Scientist: How does a binder cover exposed hydrophobic side chains while accommodating the acidic groups beside them? That is the problem at this site on a bacterial carrier domain-containing protein, paired here with a 90-residue minibinder.

The target is: MTTEQLETEILSAFREVLRKPDLTADDDFFSVGGDSLLAVEVSYTISESLGQEVDPLIVYVNPTATSCASAVAEATTGDQDGRDPHAR

The starting binder is: STVRRPPATLRKRMPLLKRLVRVYRETKDREEIERLIREVLKEYGVPDEKFAEIVKEAGDLKEMIDLLLIVAVEHKKELEAELAARAAAQ

Folding the sequences together gives this model.
């Protein structure tokens, strides 16, 4: 997935969980009505939508859809390249 | 390949947080919530004194969970920084 596609999926999850269809990717999850329970819930929704596991604290560290997308993209890229050749 | 390689302790914490939210939504059983909070703190390596601070500062069960997550995030960042520093040194 491209970072742009990740951002779109994550924003959709924010909108669904918060029930705010007009959110933008730069809106801070906690400033627009999110709380700790919803942050854990939305991380689960994101994981399901992307078909991959994400850190249940990802929204606490990255409270906008834009920053979440960057974090997911970086984890995916780093995991692919990192120590894989002979790091074992 | 995209390997599922979270440390075993991190995988345990993930089920605990989901379980905590479920107990809060279904029963609001304070004793069970407090037990789960202590288990999350323990898995993150947080001193037991933080539990007492959370209980003292929180006005209700939801605030207890709010404070727990703040503490967990802070300790996660510290742990990640420590592990990165040690890995870079090797």

Colleague: All the structures and outcomes are computed, not measured. Each round is compared with the parent, the best design so far, and substitutions carry forward only when they improve on it.

Scientist: Were the binder to carry Val21→Tyr, how would it fare?

Colleague: Likely worse than the parent. Val21, on the binder's first helix, rests against target Leu37, Val40 and Glu41. Tyrosine yields no reliable bound structure, perhaps because its ring is too large for that space.

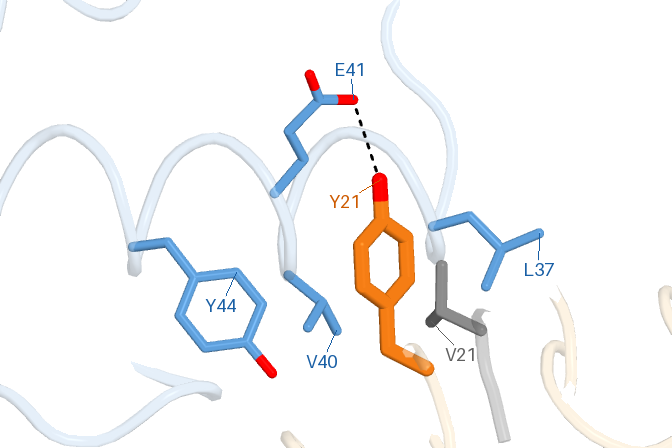
Val21→Tyr, with the old side chain gray, the new one orange, and target Leu37, Val40, Glu41 and Tyr44 blue. Each close-up shows one of several predicted models, with close polar atoms joined by dashes; only those that persist from model to model count as bonds in the text.

Scientist: Say we put Lys62→His into the fourth helix. Gain, loss, or no real change?

Colleague: No real change is predicted. Lysine forms a salt bridge with target Asp35 and touches target Leu37. Histidine lies against both without the bridge, so that charge pair seems replaceable.

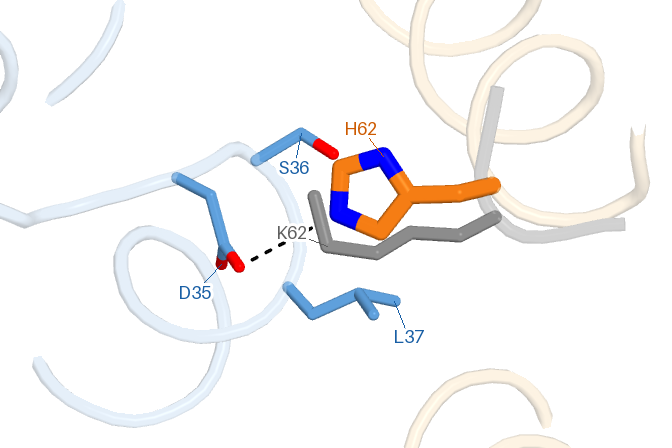
Lys62→His beside target Asp35, Ser36 and Leu37.

Scientist: Rate Lys76→Arg, farther along that helix.

Colleague: Neutral, most likely. Either positive side chain pairs with target Asp55, and an added contact between binder Ile70 and target Tyr60 brings no evident advantage.

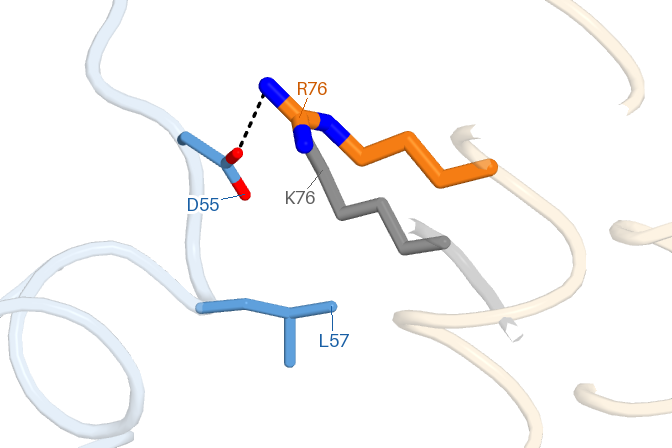
Lys76→Arg near target Asp55 and Leu57.

Scientist: Is the Leu69→Met variant predicted to bind more strongly?

Colleague: Yes, it is predicted to, and it becomes the parent. On the fourth helix, leucine touches target Ser36, Val40 and Tyr60, whereas methionine meets target Leu57 and Tyr60. The binder shifts, bringing its Leu10, Arg13 and Met14 against target Asp55, Pro56 and Ser43, respectively. The flexible, unbranched chain may let the first helix settle closer.

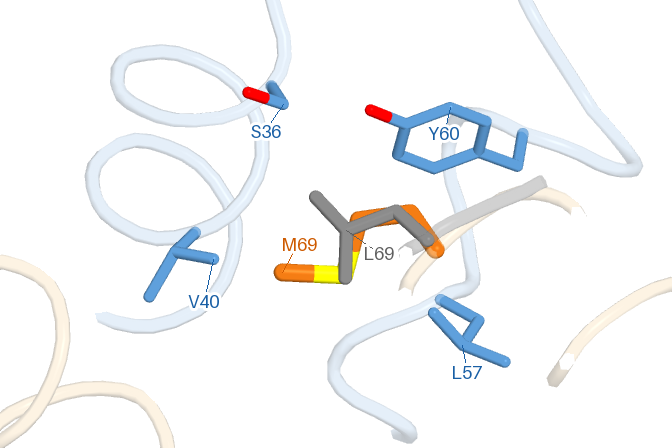
Leu69→Met among target Ser36, Val40, Leu57 and Tyr60.

Scientist: How would Ile65→Lys with Met69→His fare against this parent?

Colleague: Likely far worse. Binder Ile65 covers target Leu37, and Met69 covers target Leu57 and Tyr60, but the variant has no dependable placement. Polar groups probably suit this hydrophobic patch poorly, though the blame cannot be divided.

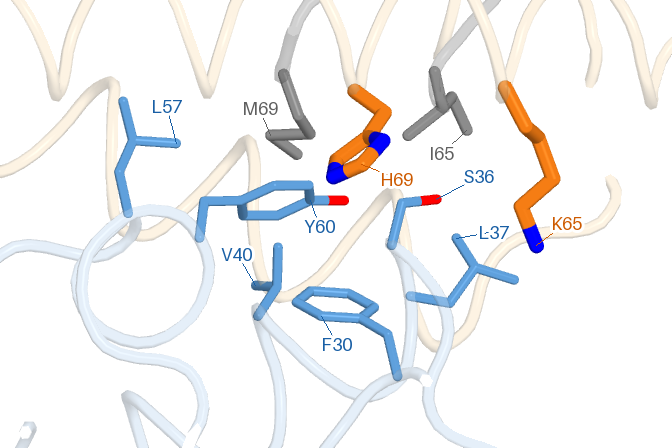
Ile65→Lys and Met69→His overlaid on the parent's pose, near target Leu37, Val40, Leu57 and Tyr60.

Scientist: Suppose the first helix carries Arg25→Met. Gain, loss, or neither?

Colleague: A predicted loss. Arginine's salt bridge to target Glu41 disappears, and methionine only grazes target Leu37. That suggests charge matters here.

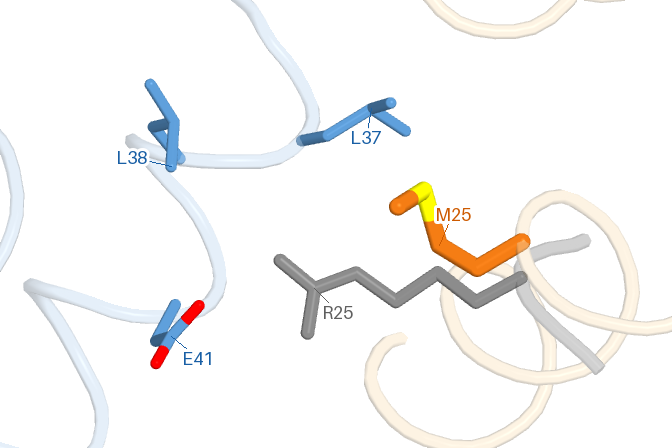
Arg25→Met beside target Leu37, Leu38 and Glu41.

Scientist: How do you rate Val21→Lys?

Colleague: Very harmful, most likely. Valine sits on target Leu37 and Val40, while lysine gives no trustworthy bound arrangement. Burying a charge there probably costs too much, even with target Glu41 nearby.

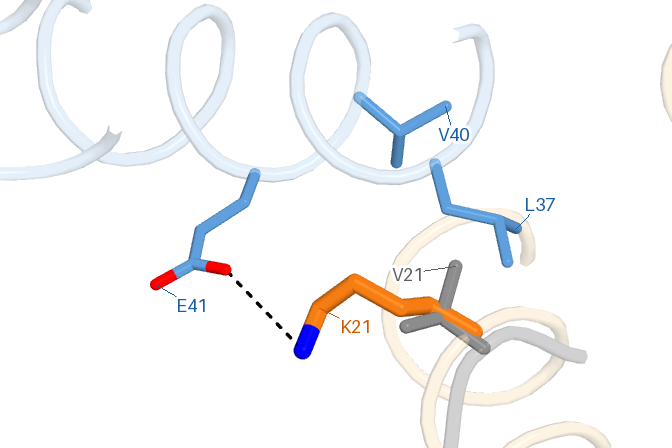
Val21→Lys near target Leu37, Val40 and Glu41.

Scientist: Is Tyr44→Val, in the binder's second helix, expected to strengthen binding?

Colleague: No, predicted binding is weaker. Tyrosine reaches target Leu57, while valine, apparently too short, makes no lasting contact. Binder Arg13 and Met14 also lose touch with target Pro56 and Ser43, respectively.

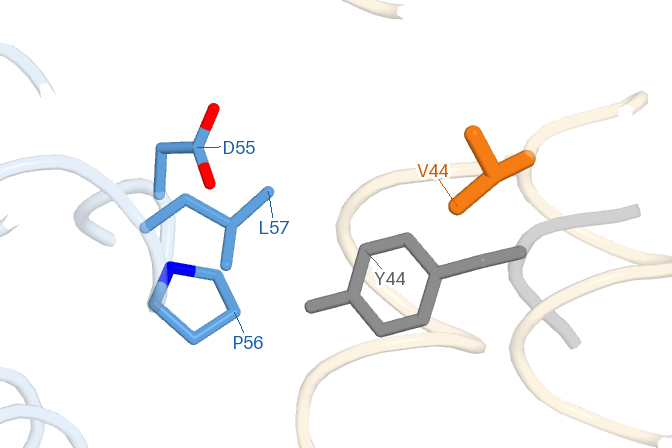
Binder Tyr44→Val beside target Asp55, Pro56 and Leu57.

Scientist: Were the binder to carry Lys62→Asn and Met69→Val, how would it compare?

Colleague: Likely far worse. Asparagine replaces the salt bridge to target Asp35 with a hydrogen bond. Valine touches target Ser36, Leu57 and Tyr60, but the first-helix contacts that arrived with methionine vanish. That may explain the drop, although neither substitution is isolated.

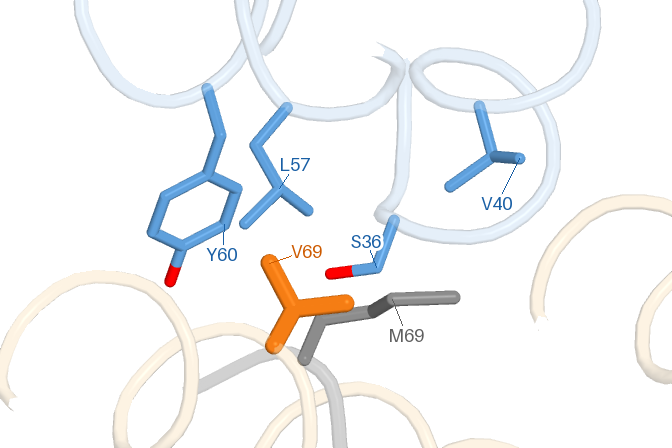
Met69→Val among target Ser36, Val40, Leu57 and Tyr60.

Scientist: Say we introduce Met14→Leu. Does binding gain, lose, or hold?

Colleague: It is expected to hold. Leucine keeps this first-helix position against target Ser43 and Pro56 but lets go of target Tyr44, while binder Ala72 picks up target Leu57. A similarly sized hydrophobic chain seems sufficient; the parent keeps methionine.

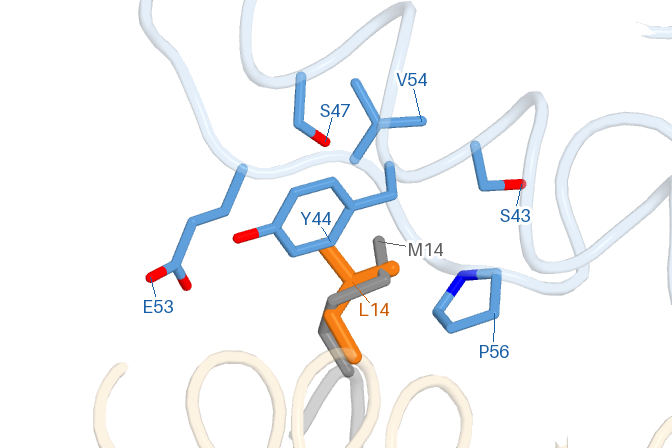
Met14→Leu near target Ser43, Tyr44 and Pro56.

Scientist: Rate Ser1→Lys together with Val21→Ser.

Colleague: Very harmful, most likely. The binder's first residue, in a loop, has no stable contact either way. Ser21 only brushes target Leu37, and the binder shifts, losing contacts with target Val40, Ser43 and Pro56. Given the earlier rounds, losing valine is the likelier cause, though this pair cannot prove it.

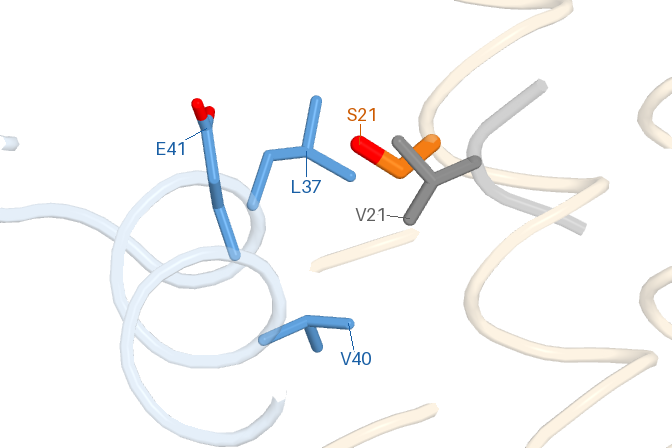
Val21→Ser beside target Leu37, Val40 and Glu41.

Scientist: Is the Lys18→Leu variant predicted to bind more strongly?

Colleague: Yes, predicted binding is much stronger, and this becomes the parent. From the first helix, lysine leans on target Tyr44; leucine engages both that ring and target Val40. It plausibly extends the hydrophobic face while sparing a charge from partial burial. The binder's own Tyr44 also gains contact with target Asp55.

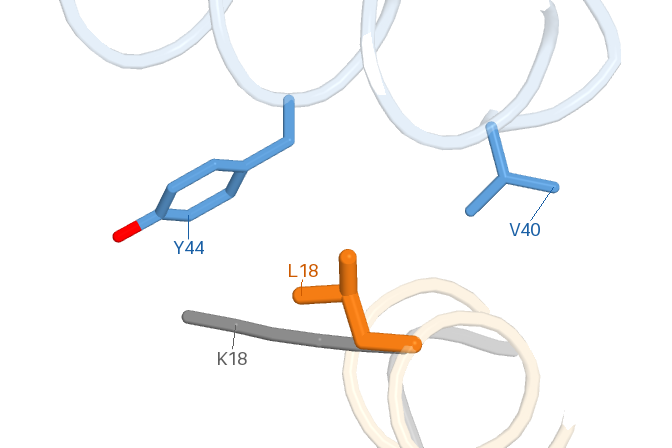
Lys18→Leu beside target Val40 and Tyr44.

Scientist: How would the binder fare with Arg5→Tyr and Arg13→Ile?

Colleague: Likely better, so both carry forward. Tyr5, in the opening loop, skims target Asp55, where arginine had no consistent partner. Ile13 stays against target Pro56 but gives up a salt bridge to target Asp55. Meanwhile, binder Arg11 pairs with target Glu53, and binder Arg4 meets target Ala75. The benefit may be indirect, and neither substitution can claim it alone.

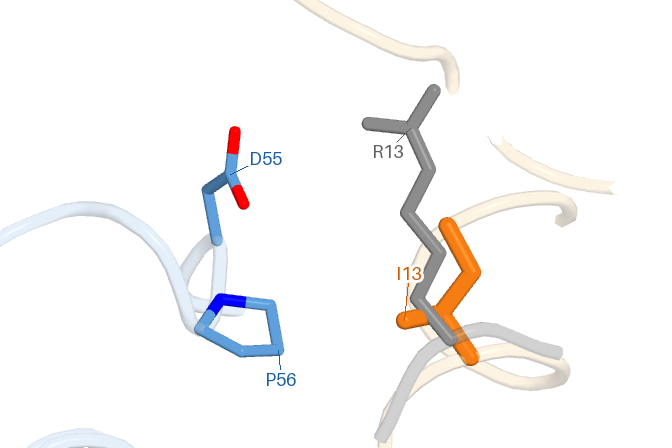
Arg13→Ile near target Asp55 and Pro56.

Scientist: Suppose we add Tyr5→Asn and Asp66→Asn. Gain, loss, or no real change?

Colleague: A computed loss. On the fourth helix, Asn66 still touches target Ser36 but lacks aspartate's hydrogen bond to it. The binder's loop also loses its contacts with target Asp55 and Ala75. Either change could be responsible.

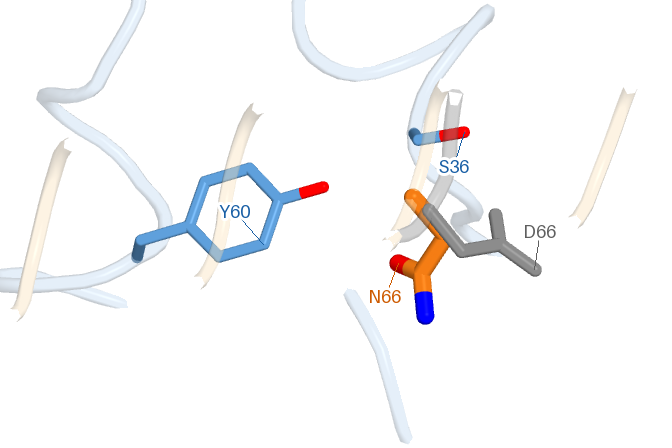
Asp66→Asn beside target Ser36 and Tyr60.

Scientist: What is your rating of Met14→Trp with Leu83→Gln?

Colleague: Harmful, most likely. Tryptophan retains methionine's contacts with target Ser43, Tyr44 and Pro56, adding a hydrogen bond to the backbone of target Val54. However, binder Ile13 leaves target Pro56, and binder Leu17 and Leu18 leave target Val40, so the ring may prop its neighbours away. Binder position 83 has no regular partner before or after, but its influence cannot be excluded.

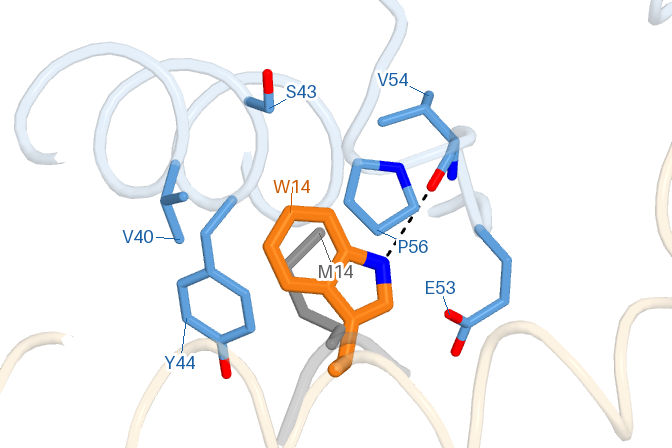
Met14→Trp among target Val40, Ser43, Tyr44, Val54 and Pro56.

Scientist: Is Arg25→Lys predicted to tighten binding?

Colleague: No, it appears comparable in the prediction. Lysine preserves the salt bridge to target Glu41, which methionine could not, suggesting that either positive residue serves.

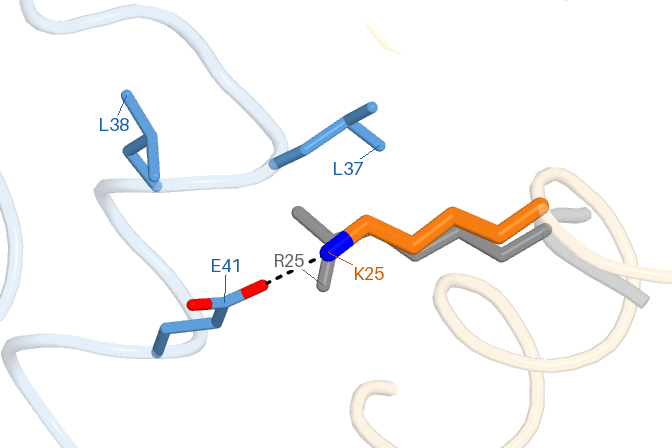
Arg25→Lys near target Leu37, Leu38 and Glu41.

Scientist: Were the binder to carry Tyr44→Trp, where would it stand?

Colleague: Likely on par with the parent. Tryptophan still reaches target Leu57, although tyrosine's hydrogen bond to target Asp55 goes, as does the bridge from binder Arg11 to target Glu53. Alongside the valine result, this suggests a large ring matters more than the hydroxyl.

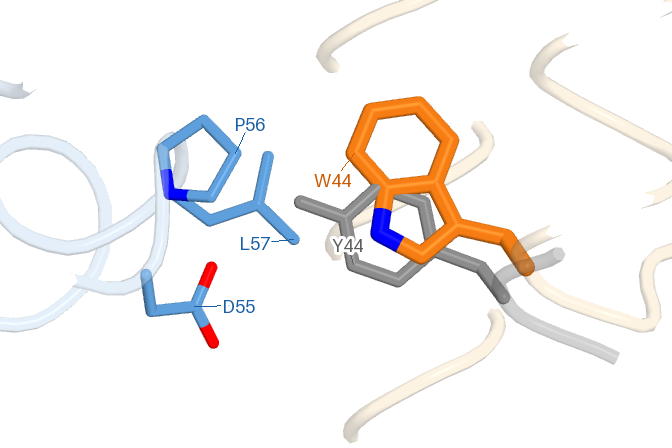
Binder Tyr44→Trp beside target Asp55, Pro56 and Leu57.

Scientist: Say the opening loop takes Arg4→Lys. Gain, loss, or neither?

Colleague: No real change is expected. Arginine rests on target Ala75, while lysine lightly touches target Glu74 and Ala75. This peripheral contact seems undemanding.

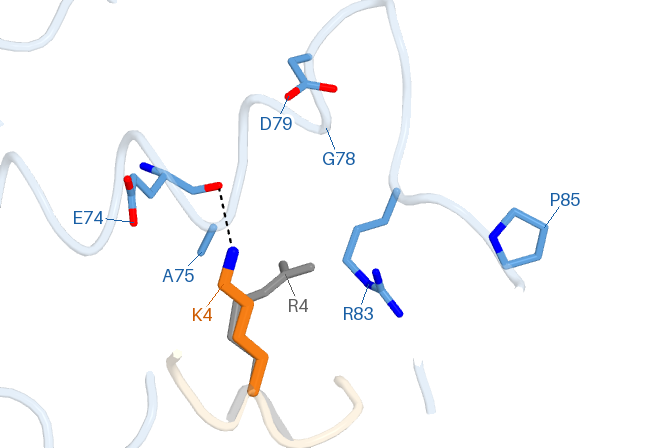
Arg4→Lys near target Glu74 and Ala75.

Scientist: Rate Ile65→Ala.

Colleague: Harmful, most likely. Isoleucine covers target Leu37, whereas alanine scarcely reaches it or target Ser36. Binder Leu18 also leaves target Val40, and binder Lys76 loses its bridge to target Asp55. Hydrophobic bulk here may help seat both helices.

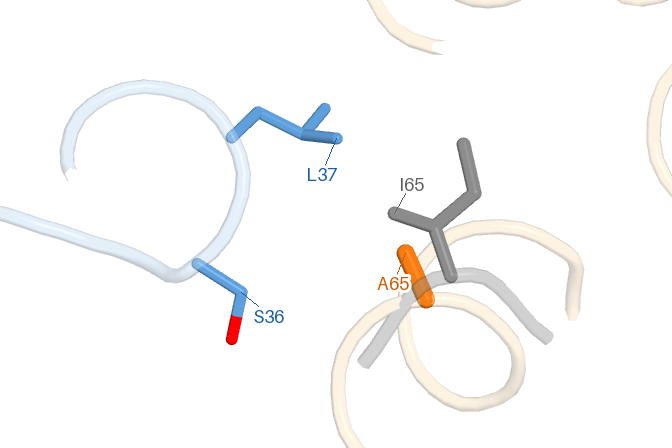
Ile65→Ala beside target Ser36 and Leu37.

Scientist: Which design is best overall?

Colleague: The one carrying Arg5→Tyr, Arg13→Ile, Lys18→Leu and Leu69→Met. It is predicted to be far better than the start, with a confidently modelled interface.

Its sequence is: STVRYPPATLRKIMPLLLRLVRVYRETKDREEIERLIREVLKEYGVPDEKFAEIVKEAGDLKEMIDLLMIVAVEHKKELEAELAARAAAQ

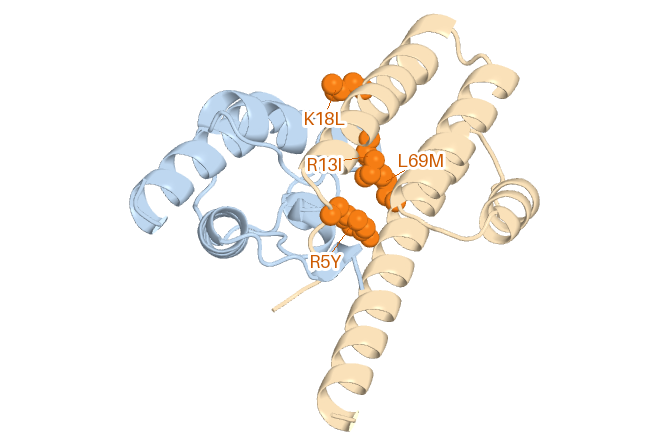
The final complex, with the target pale blue, the binder pale orange, and side chains that differ from the start as orange spheres.

Scientist: So what does this target want from a binder?

Colleague: The predictions favor a fitted hydrophobic face over target Leu37, Val40, Tyr44, Pro56, Leu57 and Tyr60. On the binder, that means leucine at 18, compact valine at 21, isoleucine at 65, flexible methionine at 69, methionine or leucine at 14, and an aromatic ring at 44.

Around that face, they favor a positive residue at binder position 25 for target Glu41. Lysine or arginine at 76 serves for target Asp55, and keeping binder Asp66 for target Ser36 looks prudent, though less certain. They argue against charge or a large ring at binder position 21, shrinking 44 or 65, and, more tentatively, polar residues at 21, 65 and 69 or extra bulk at 14.